A minibinder against a response regulator receiver protein from Roseiflexus

The target is a response regulator receiver protein from the bacterium Roseiflexus, and the sequence shown may be one domain of it. Receiver domains typically switch state when a phosphoryl group is placed on a conserved aspartate.

Target sequence: MDDSTQSALILTVDVNKRNLALLTQVLHQAGYRTLSAATIAALDQALEEPISLALIDVSGFGADIWQRCQRFHERAIPLLVISARQSAALQQASIAYGARGVLVKPVIIRELLGLIRSLLQ

The site combines a helical stretch, from the target's Lys17 to Gln29, with a nearby surface formed by Ala84, the loop from Lys105 to Ile108, and the helical residues Ile109 and Arg110. Leu22, Leu23, Val26 and Ile109 offer grease; Asn16, Asn19, Gln25 and Gln29 are polar; Lys17, Arg18, Lys105 and Arg110 carry positive charge.

The binder is a 70-residue minibinder.

Starting design: SESVVEEFKRLIQAFAKSDDEAKDARLSKRIVEVYRRIQGDDALREQLRRAAAEDPTFARDFQGTGFGQN

A model of the two together, with the target as the first chain:
Amino acid sequence: MDDSTQSALILTVDVNKRNLALLTQVLHQAGYRTLSAATIAALDQALEEPISLALIDVSGFGADIWQRCQRFHERAIPLLVISARQSAALQQASIAYGARGVLVKPVIIRELLGLIRSLLQ
Amino acid sequence: SESVVEEFKRLIQAFAKSDDEAKDARLSKRIVEVYRRIQGDDALREQLRRAAAEDPTFARDFQGTGFGQN
């Protein structure tokens, strides 16, 4: 197992705290460390930490979430966007804010982990 | 004895009703363990699909998790 992927700190962002608990377990069982944020304020605090990758479910947030995504791009932190639906608006926003990938629900665990590993290389 | 999909249904339903952070952590750990087994087995994935089609309450609870929303 690659030591660099086991030490990586992944920020998970979702208004749904139950989904954060599930994603946290997926990542922990794969050997990653995590930070969780259910609000913009918590996300802003988490940006002070040495984050290796951000995983953001944009559902339930207003436009403010996209301005925060820009900050990950500016800091060269890989960003993955999770969404309930694929749409032209989502595609445009993802490109504009530099997302490295978009995952449409339902989340397939093997696909998510493979993409994370690829982006952290 | 309880099948893998029956256990998953029970866990999802308990998770949907939980209001305790410690219980949420324990349930989510087991949910992910069972879900990984299901996703790795074609027969179990089919059984899960049928269980959701046959039980609207379970389907709703599962869709609320982000694993089952579609």
């Amino acid at each position: 197992m690659d030591d660099s992927t086991q030490s990586a700190l992944i920020l998970t962002v979702d208004v749904n705290k139950r989904n954060l608990a599930l994603l946290t377990q997926v990542l922990h069982q794969a050997g990653y460390r995590t930070l969780s944020a259910a609000t913009i304020a918590a996300l802003d605090q988490a940006l002070e930490e040495p984050i290796s990758l951000a995983l953001i479910d944009v559902s339930g947030f207003g436009a403010d979430i996209w301005q925060r995504c820009q900050r990950f791009h500016e800091r060269a932190i890989p960003l993955l966007v999770i969404s309930a639906r694929q749409s032209a608006a989502l595609q445009q926003a993802s490109i504009a804010y530099g997302a490295r990938g978009v995952l449409v629900k339902p989340v397939i665990i093997r696909e998510l982990l493979g993409l994370i590993r690829s982006l952290l290389q | 004895s309880e099948s893998v999909v029956e256990e998953f249904k029970r866990l999802i339903q308990a998770f949907a009703k939980s209001d305790d952070e410690a219980k949420d952590a324990r349930l989510s750990k087991r949910i992910v363990e069972v879900y990984r087994r299901i996703q790795g087995d074609d027969a179990l994935r089919e059984q899960l699909r049928r269980a959701a089609a046959e039980d609207p309450t379970f389907a709703r609870d599962f869709q609320g998790t982000g694993f089952g929303q579609n």

In the starting model, the binder's Phe15, Ile31, Val32, Thr65 and Phe67 packed against the target's Leu22. The binder's Asp24 paired with the target's Arg18, and its Gln39 reached the backbone of the target's Val107 and Ile109. All of the structures here, and every gain or loss in binding, came from computation; nothing was measured.

Trial 1. The edit was methionine in place of Asn70, the last residue of the binder, in a loop. In this variant, recognition of the target was predicted to be about equal to that of the working design, which stayed as it was. Neither side chain held a steady contact with the target. Elsewhere, the binder's Phe67 gained packing on the target's Val107, while the backbone hydrogen bond from Gly64 to the target's Asn16 was lost. A residue without a firm contact probably has little to give or lose.

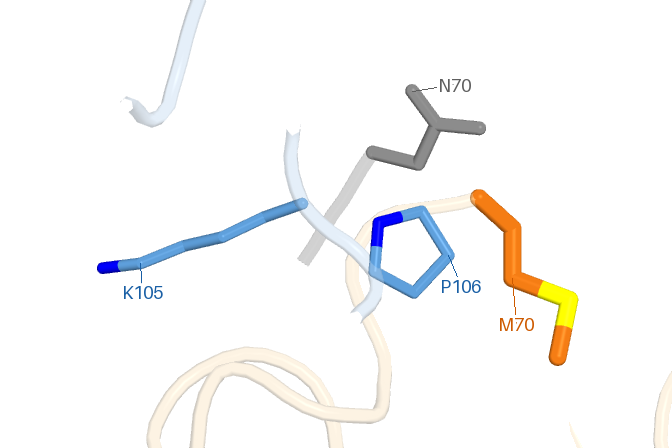
Methionine (orange) in place of Asn70 (gray) on the binder, with the target's Lys105 and Pro106 in blue. Each close-up shows one of several predicted models, with close polar atoms joined by dashes; a bond that most other predictions lack is treated as absent in the text.

Trial 2. The edit was valine in place of Lys29, on the binder's second helix. The mutant was classed, by prediction, as strongly affinity-reducing, and the working design was kept. Lys29 had packed on the target's Gln25 and made a backbone hydrogen bond to its Gln29. With valine, the model no longer settled on a trustworthy arrangement, so there are no new contacts to read. A greasy side chain may suit these polar neighbors poorly, though that alone hardly explains so large a drop.

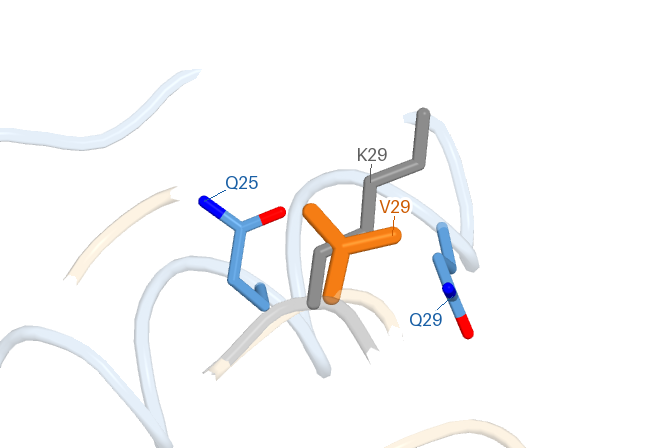
Valine in place of Lys29, near the target's Gln25 and Gln29.

Trial 3. The edit was serine in place of Ile31, also on the second helix. It probably left the binder holding the target far less tightly, according to the prediction, and it was not carried forward. Ile31 had packed on the target's Leu22. The serine variant gave no dependable complex to compare. The likely reason is the loss of grease: serine is small and polar, and offers little to a leucine.

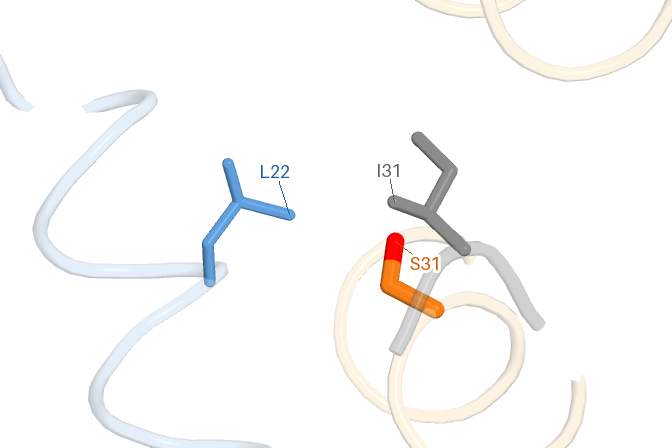
Serine in place of Ile31, laid onto the earlier design's pose, with the target's Leu22.

Trial 4. The edit was leucine in place of Thr65, in the loop after the binder's fourth helix. In this variant, recognition of the target was predicted to be poorer than in the working design, which was retained. Thr65 had packed on the target's Leu22; the leucine packed there and on Arg18 as well. Yet Lys29 lost its backbone hydrogen bond to the target's Gln29, and Val32 lost its packing on that same residue. The larger side chain may have gained its own contact at its neighbors' expense.

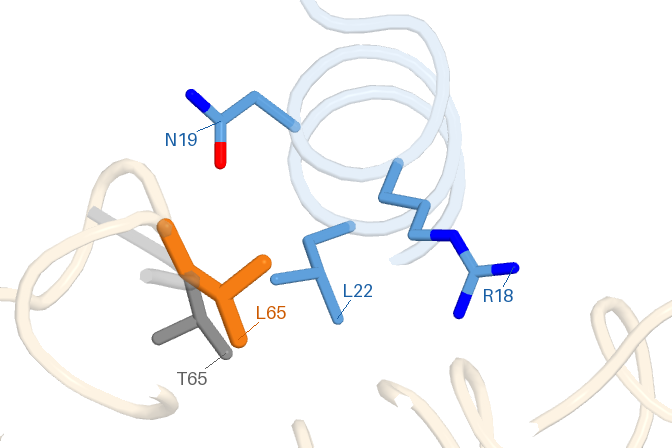
Leucine in place of Thr65, with the target's Arg18, Asn19 and Leu22.

Trial 5. The edit was glutamate in place of Gln39, at the end of the second helix. The mutant was classed, by prediction, as affinity-enhancing, and it became the working design. The side chain of Gln39 had hydrogen-bonded to the backbone of the target's Val107 and Ile109. Glu39 instead formed a salt bridge with the target's Arg110, along with a backbone hydrogen bond to it. Opposite charges probably helped, even though the binder's Arg45 now sat close to the same arginine. Other contacts shifted both ways: Phe67 gained packing on the target's Leu23, while Val32 lost Leu22 and Arg36 lost Ile109.

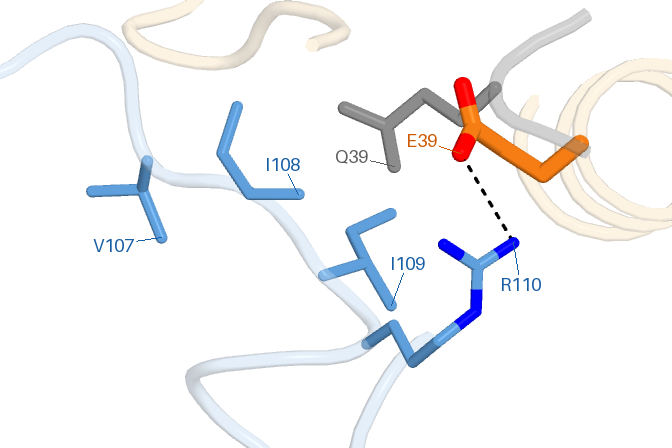
Glutamate in place of Gln39, with the target's Val107, Ile108, Ile109 and Arg110.

Trial 6. Two edits were made together: tyrosine in place of Phe15, on the first helix, and arginine in place of Lys29. They probably left the binder holding the target about as tightly as before, by prediction, and neither was kept. Tyr15 preserved the packing on the target's Arg18 and Leu22 and added a side-chain hydrogen bond to the backbone of Arg18. Arg29 repeated the contacts of Lys29. Meanwhile, the salt bridge from Glu39 to the target's Arg110 disappeared, which may have offset the gain.

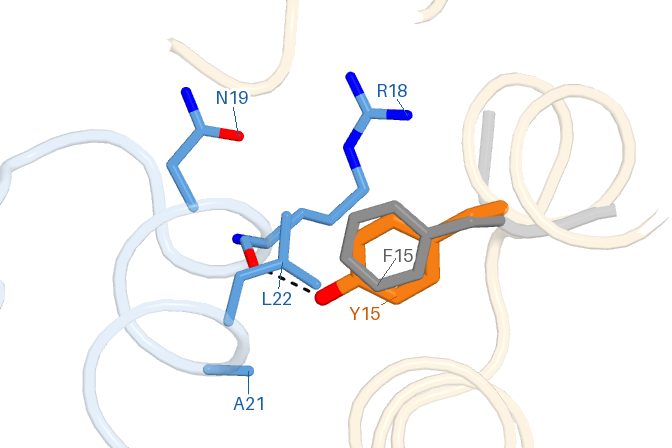
Tyrosine in place of Phe15, with the target's Arg18, Asn19, Ala21 and Leu22.

Trial 7. The edit was valine in place of Gly68, in the binder's C-terminal loop. In this variant, recognition of the target was predicted to be poorer than in the working design, which stood. Gly68 had shared a backbone-to-backbone hydrogen bond with the target's Val107. Val68 packed on Pro106 instead, and that bond was gone. Phe67 also lost its packing on the target's Leu23 and Val107. A bulky side chain where there had been none probably disturbed the loop.

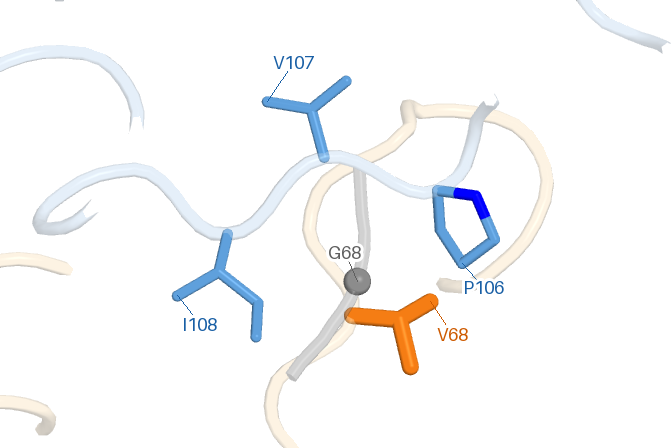
Valine in place of Gly68, with the target's Pro106, Val107 and Ile108.

Trial 8. Two edits were made together: alanine in place of Ser28, on the second helix, and leucine in place of Gly66, in the C-terminal loop. The pair was classed, by prediction, as affinity-enhancing, and both edits entered the working design. Ala28 still packed on the target's Ala21 and Leu22 but gave up Gln25. Leu66 kept the backbone-to-backbone hydrogen bond with the target's Val107, and added packing on Asn19, Leu22, Leu23 and Val107 plus a backbone hydrogen bond to Asn19. The salt bridge from Glu39 to Arg110 was no longer present. New grease from Leu66 is a plausible source of the gain, but the two edits were not tested apart.

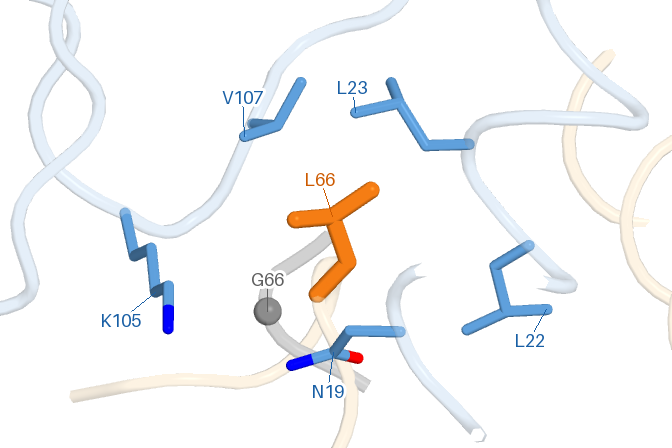
Leucine in place of Gly66, with the target's Asn19, Leu22, Leu23, Lys105 and Val107.

Trial 9. Two edits were made together: arginine in place of Glu33, on the second helix, and lysine in place of Gln69, in the C-terminal loop. They probably left binding about as tight as in the working design, by prediction, and were not adopted. Residue 33 only grazed the target's Gln29 before and after. Gln69 had packed on the target's Lys105, whereas Lys69 packed on Pro106. Moving away from a like charge would be unsurprising, and the exchange appeared to cost little.

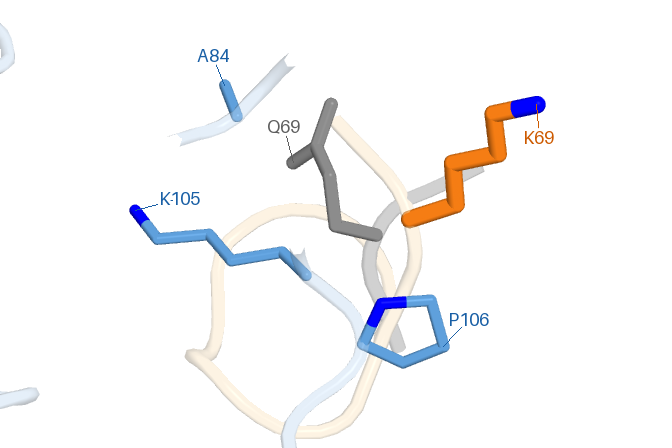
Lysine in place of Gln69, with the target's Ala84, Lys105 and Pro106.

Trial 10. Two edits were made together: serine in place of Lys29 and arginine in place of Gln63, on the fourth helix. In this variant, recognition of the target was predicted to be about equal to that of the working design, which was kept. Ser29 still packed on the target's Gln25 and kept the backbone hydrogen bond to Gln29. Residue 63 had no steady contact in either form. Serine, though much shorter than lysine, is also polar, which may be why it was tolerated here.

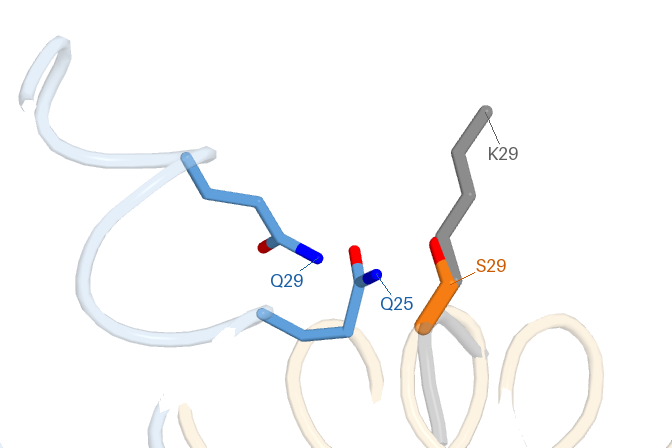
Serine in place of Lys29, with the target's Gln25 and Gln29.

Trial 11. The edit was aspartate in place of Glu21, near the start of the second helix. The mutant was classed, by prediction, as close to affinity-neutral, and the working design was unchanged. Glu21 had made only marginal contact with the target's Lys17, and the shorter aspartate made none that lasted. The charge was the same, and there was little contact to lose.

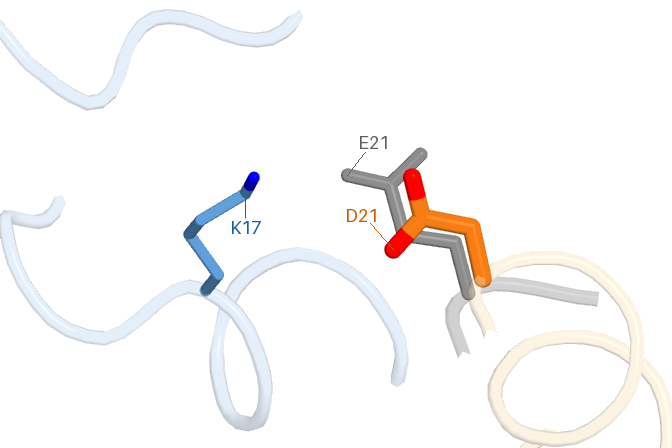
Aspartate in place of Glu21, with the target's Lys17.

Trial 12. Two edits were made together: glutamine in place of Gly64, at the end of the fourth helix, and alanine in place of Gly68. They probably left the binder holding the target about as tightly, by prediction, and were not carried forward. Gln64 made a backbone hydrogen bond to the target's Asn16, where Gly64 had come only lightly near Asn16 and Asn19. Ala68 brushed the target's Lys105 and Pro106. These small changes did not add up to a clear predicted gain.

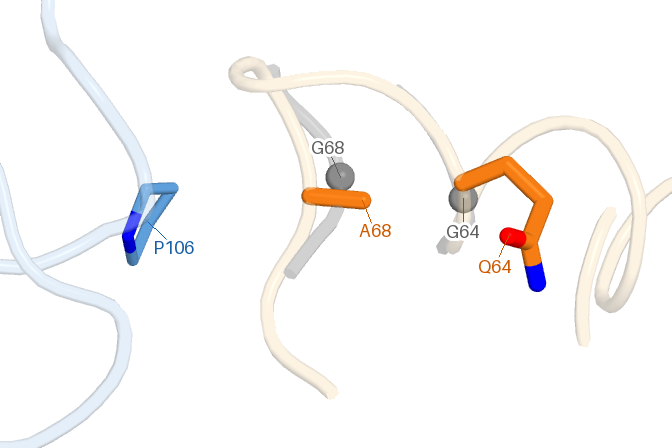
Glutamine in place of Gly64 and alanine in place of Gly68, with the target's Pro106.

Trial 13. Two edits were made together: arginine in place of Glu33 and alanine in place of Gly68. In this variant, recognition of the target was predicted to be about equal to that of the working design, which remained in place. Both edited residues touched the target only lightly, as before. Gly64 gained a backbone hydrogen bond to the target's Asn16, while Phe67 lost its packing on Val26. These may have roughly balanced.

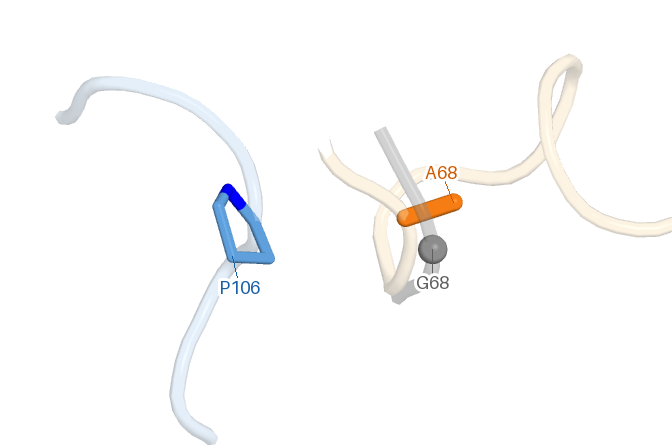
Alanine in place of Gly68, with the target's Pro106.

Trial 14. The edit was glutamine in place of Gly64, this time alone. The mutant was classed, by prediction, as nearly affinity-neutral, and the working design was kept. Residue 64 stayed at the margin of the target's Asn16 and Asn19, and the binder's Gln69 picked up packing on Pro106. The added side chain probably found no firm partner.

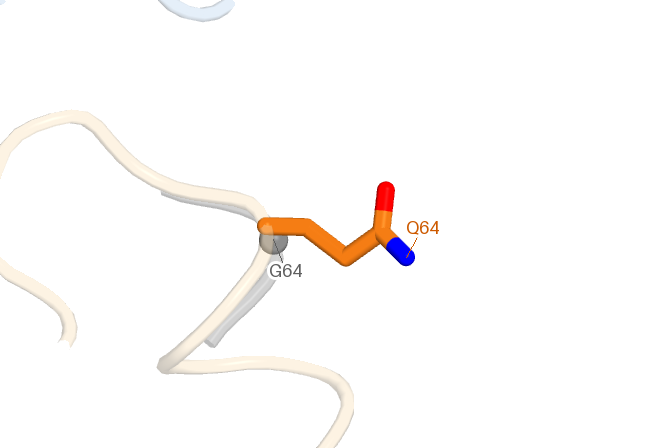
Glutamine in place of Gly64, with no target residue close enough to be drawn.

Trial 15. The edit was arginine in place of Glu33, now alone. It probably left binding about as tight, by prediction, and was not adopted. The charge was reversed, yet the residue still only skimmed the target's Gln29, an uncharged partner. Gln69 gained packing on the target's Pro106, and Asn70 gained a side-chain hydrogen bond to the backbone of Ala84, with no clear predicted benefit.

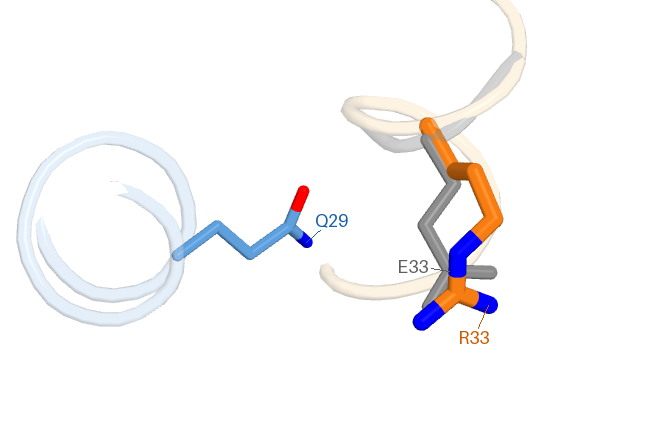
Arginine in place of Glu33, with the target's Gln29.

Trial 16. The edit was alanine in place of Gly68, alone. In this variant, recognition of the target was predicted to be about equal to that of the working design, which was left as it was. Ala68 lay lightly against the target's Lys105 and Pro106, and Phe67 lost its packing on Val26. Alanine is much smaller than the valine tried here earlier, which may explain why it was better tolerated.

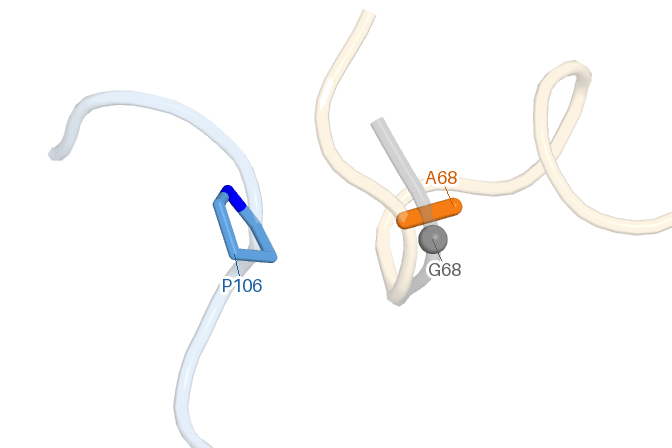
Alanine in place of Gly68, with the target's Pro106.

Trial 17. Two edits were made together: alanine in place of Val32, on the second helix, and isoleucine in place of Leu66. The pair was classed, by prediction, as affinity-reducing, and neither was kept. Val32 had packed on the target's Leu22, Gln25, Val26 and Gln29; Ala32 lost Leu22 and made only faint contact with the others. Ile66 reproduced every contact of Leu66. The smaller residue at position 32 is therefore the likelier cause, though the edits were not separated.

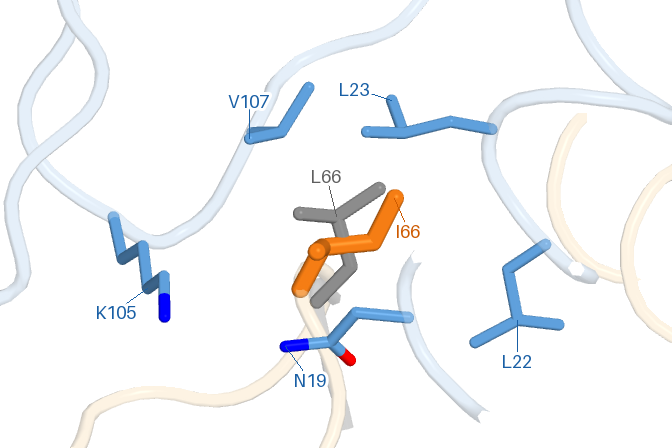
Isoleucine in place of Leu66, with the target's Asn19, Leu22, Leu23, Lys105 and Val107.

Trial 18. Two edits were made together: alanine in place of Asp24, on the second helix, and glutamine in place of Phe67, in the C-terminal loop. They probably left the binder holding the target far less tightly, by prediction, and the working design stood. Asp24 had only grazed the target's Arg18 and Ala21, and Ala24 had no steady contact. Phe67 had packed on Leu22, Val26 and Ile109; Gln67 packed on Pro106 instead. Losing an aromatic side chain from a greasy patch is the likelier reason, but losing the acid near Arg18 cannot be excluded.

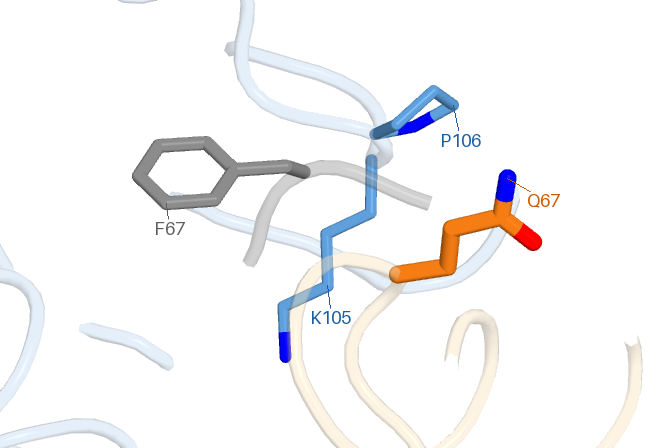
Glutamine in place of Phe67, with the old binder laid onto the new pose and the target's Lys105 and Pro106 shown.

The best design overall was the one reached in Trial 8. It differs from the start by glutamate in place of Gln39, alanine in place of Ser28 and leucine in place of Gly66, and it was predicted to bind far better than the starting design.

Final design: SESVVEEFKRLIQAFAKSDDEAKDARLAKRIVEVYRRIEGDDALREQLRRAAAEDPTFARDFQGTLFGQN

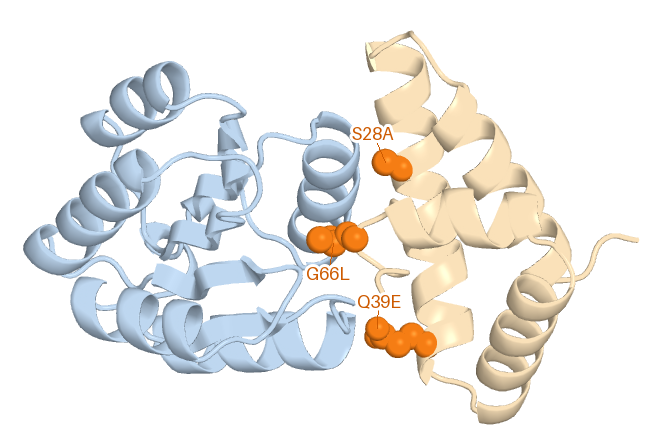
The whole final complex, with the target in pale blue, the binder in pale orange and the side chains that differ from the start as orange spheres.

What this target wants from a binder, as far as the predictions show, is grease against its Leu22 and the hydrophobic residues around it. Position 31 favored isoleucine, and serine there was heavily penalized. Position 32 appears to need at least the bulk of valine, and position 67 an aromatic such as phenylalanine, although both were tested only alongside another edit. Leucine at position 66 came in with a predicted gain shared with alanine at position 28. Isoleucine at 66 kept the same contacts, but its own effect remains unknown.

Near the target's Arg110, the predictions favored an acid at position 39 over glutamine. The charge pairing may not be the whole story, because the final model shows Glu39 packing on Ile108 and Ile109 and hydrogen-bonding to the backbone of Ile109 and Arg110, with no salt bridge.

Position 29, beside the target's Gln25 and Gln29, accepted lysine, and arginine or serine in paired edits, but not valine; a polar side chain looks safest. Position 15 tolerated tyrosine as well as phenylalanine, again in a pair.

Size matters in the C-terminal loop. Threonine was preferred to leucine at position 65, and at position 68 glycine or alanine was preferred to valine. Positions 21, 33, 64 and 70 made little predicted difference with the edits tried, and the paired edits at 63 and 69 gave no sign of a gain. The predictions therefore favor keeping the greasy core and the acid at 39, avoiding small or polar replacements at the core positions, and avoiding added bulk at 65 and 68.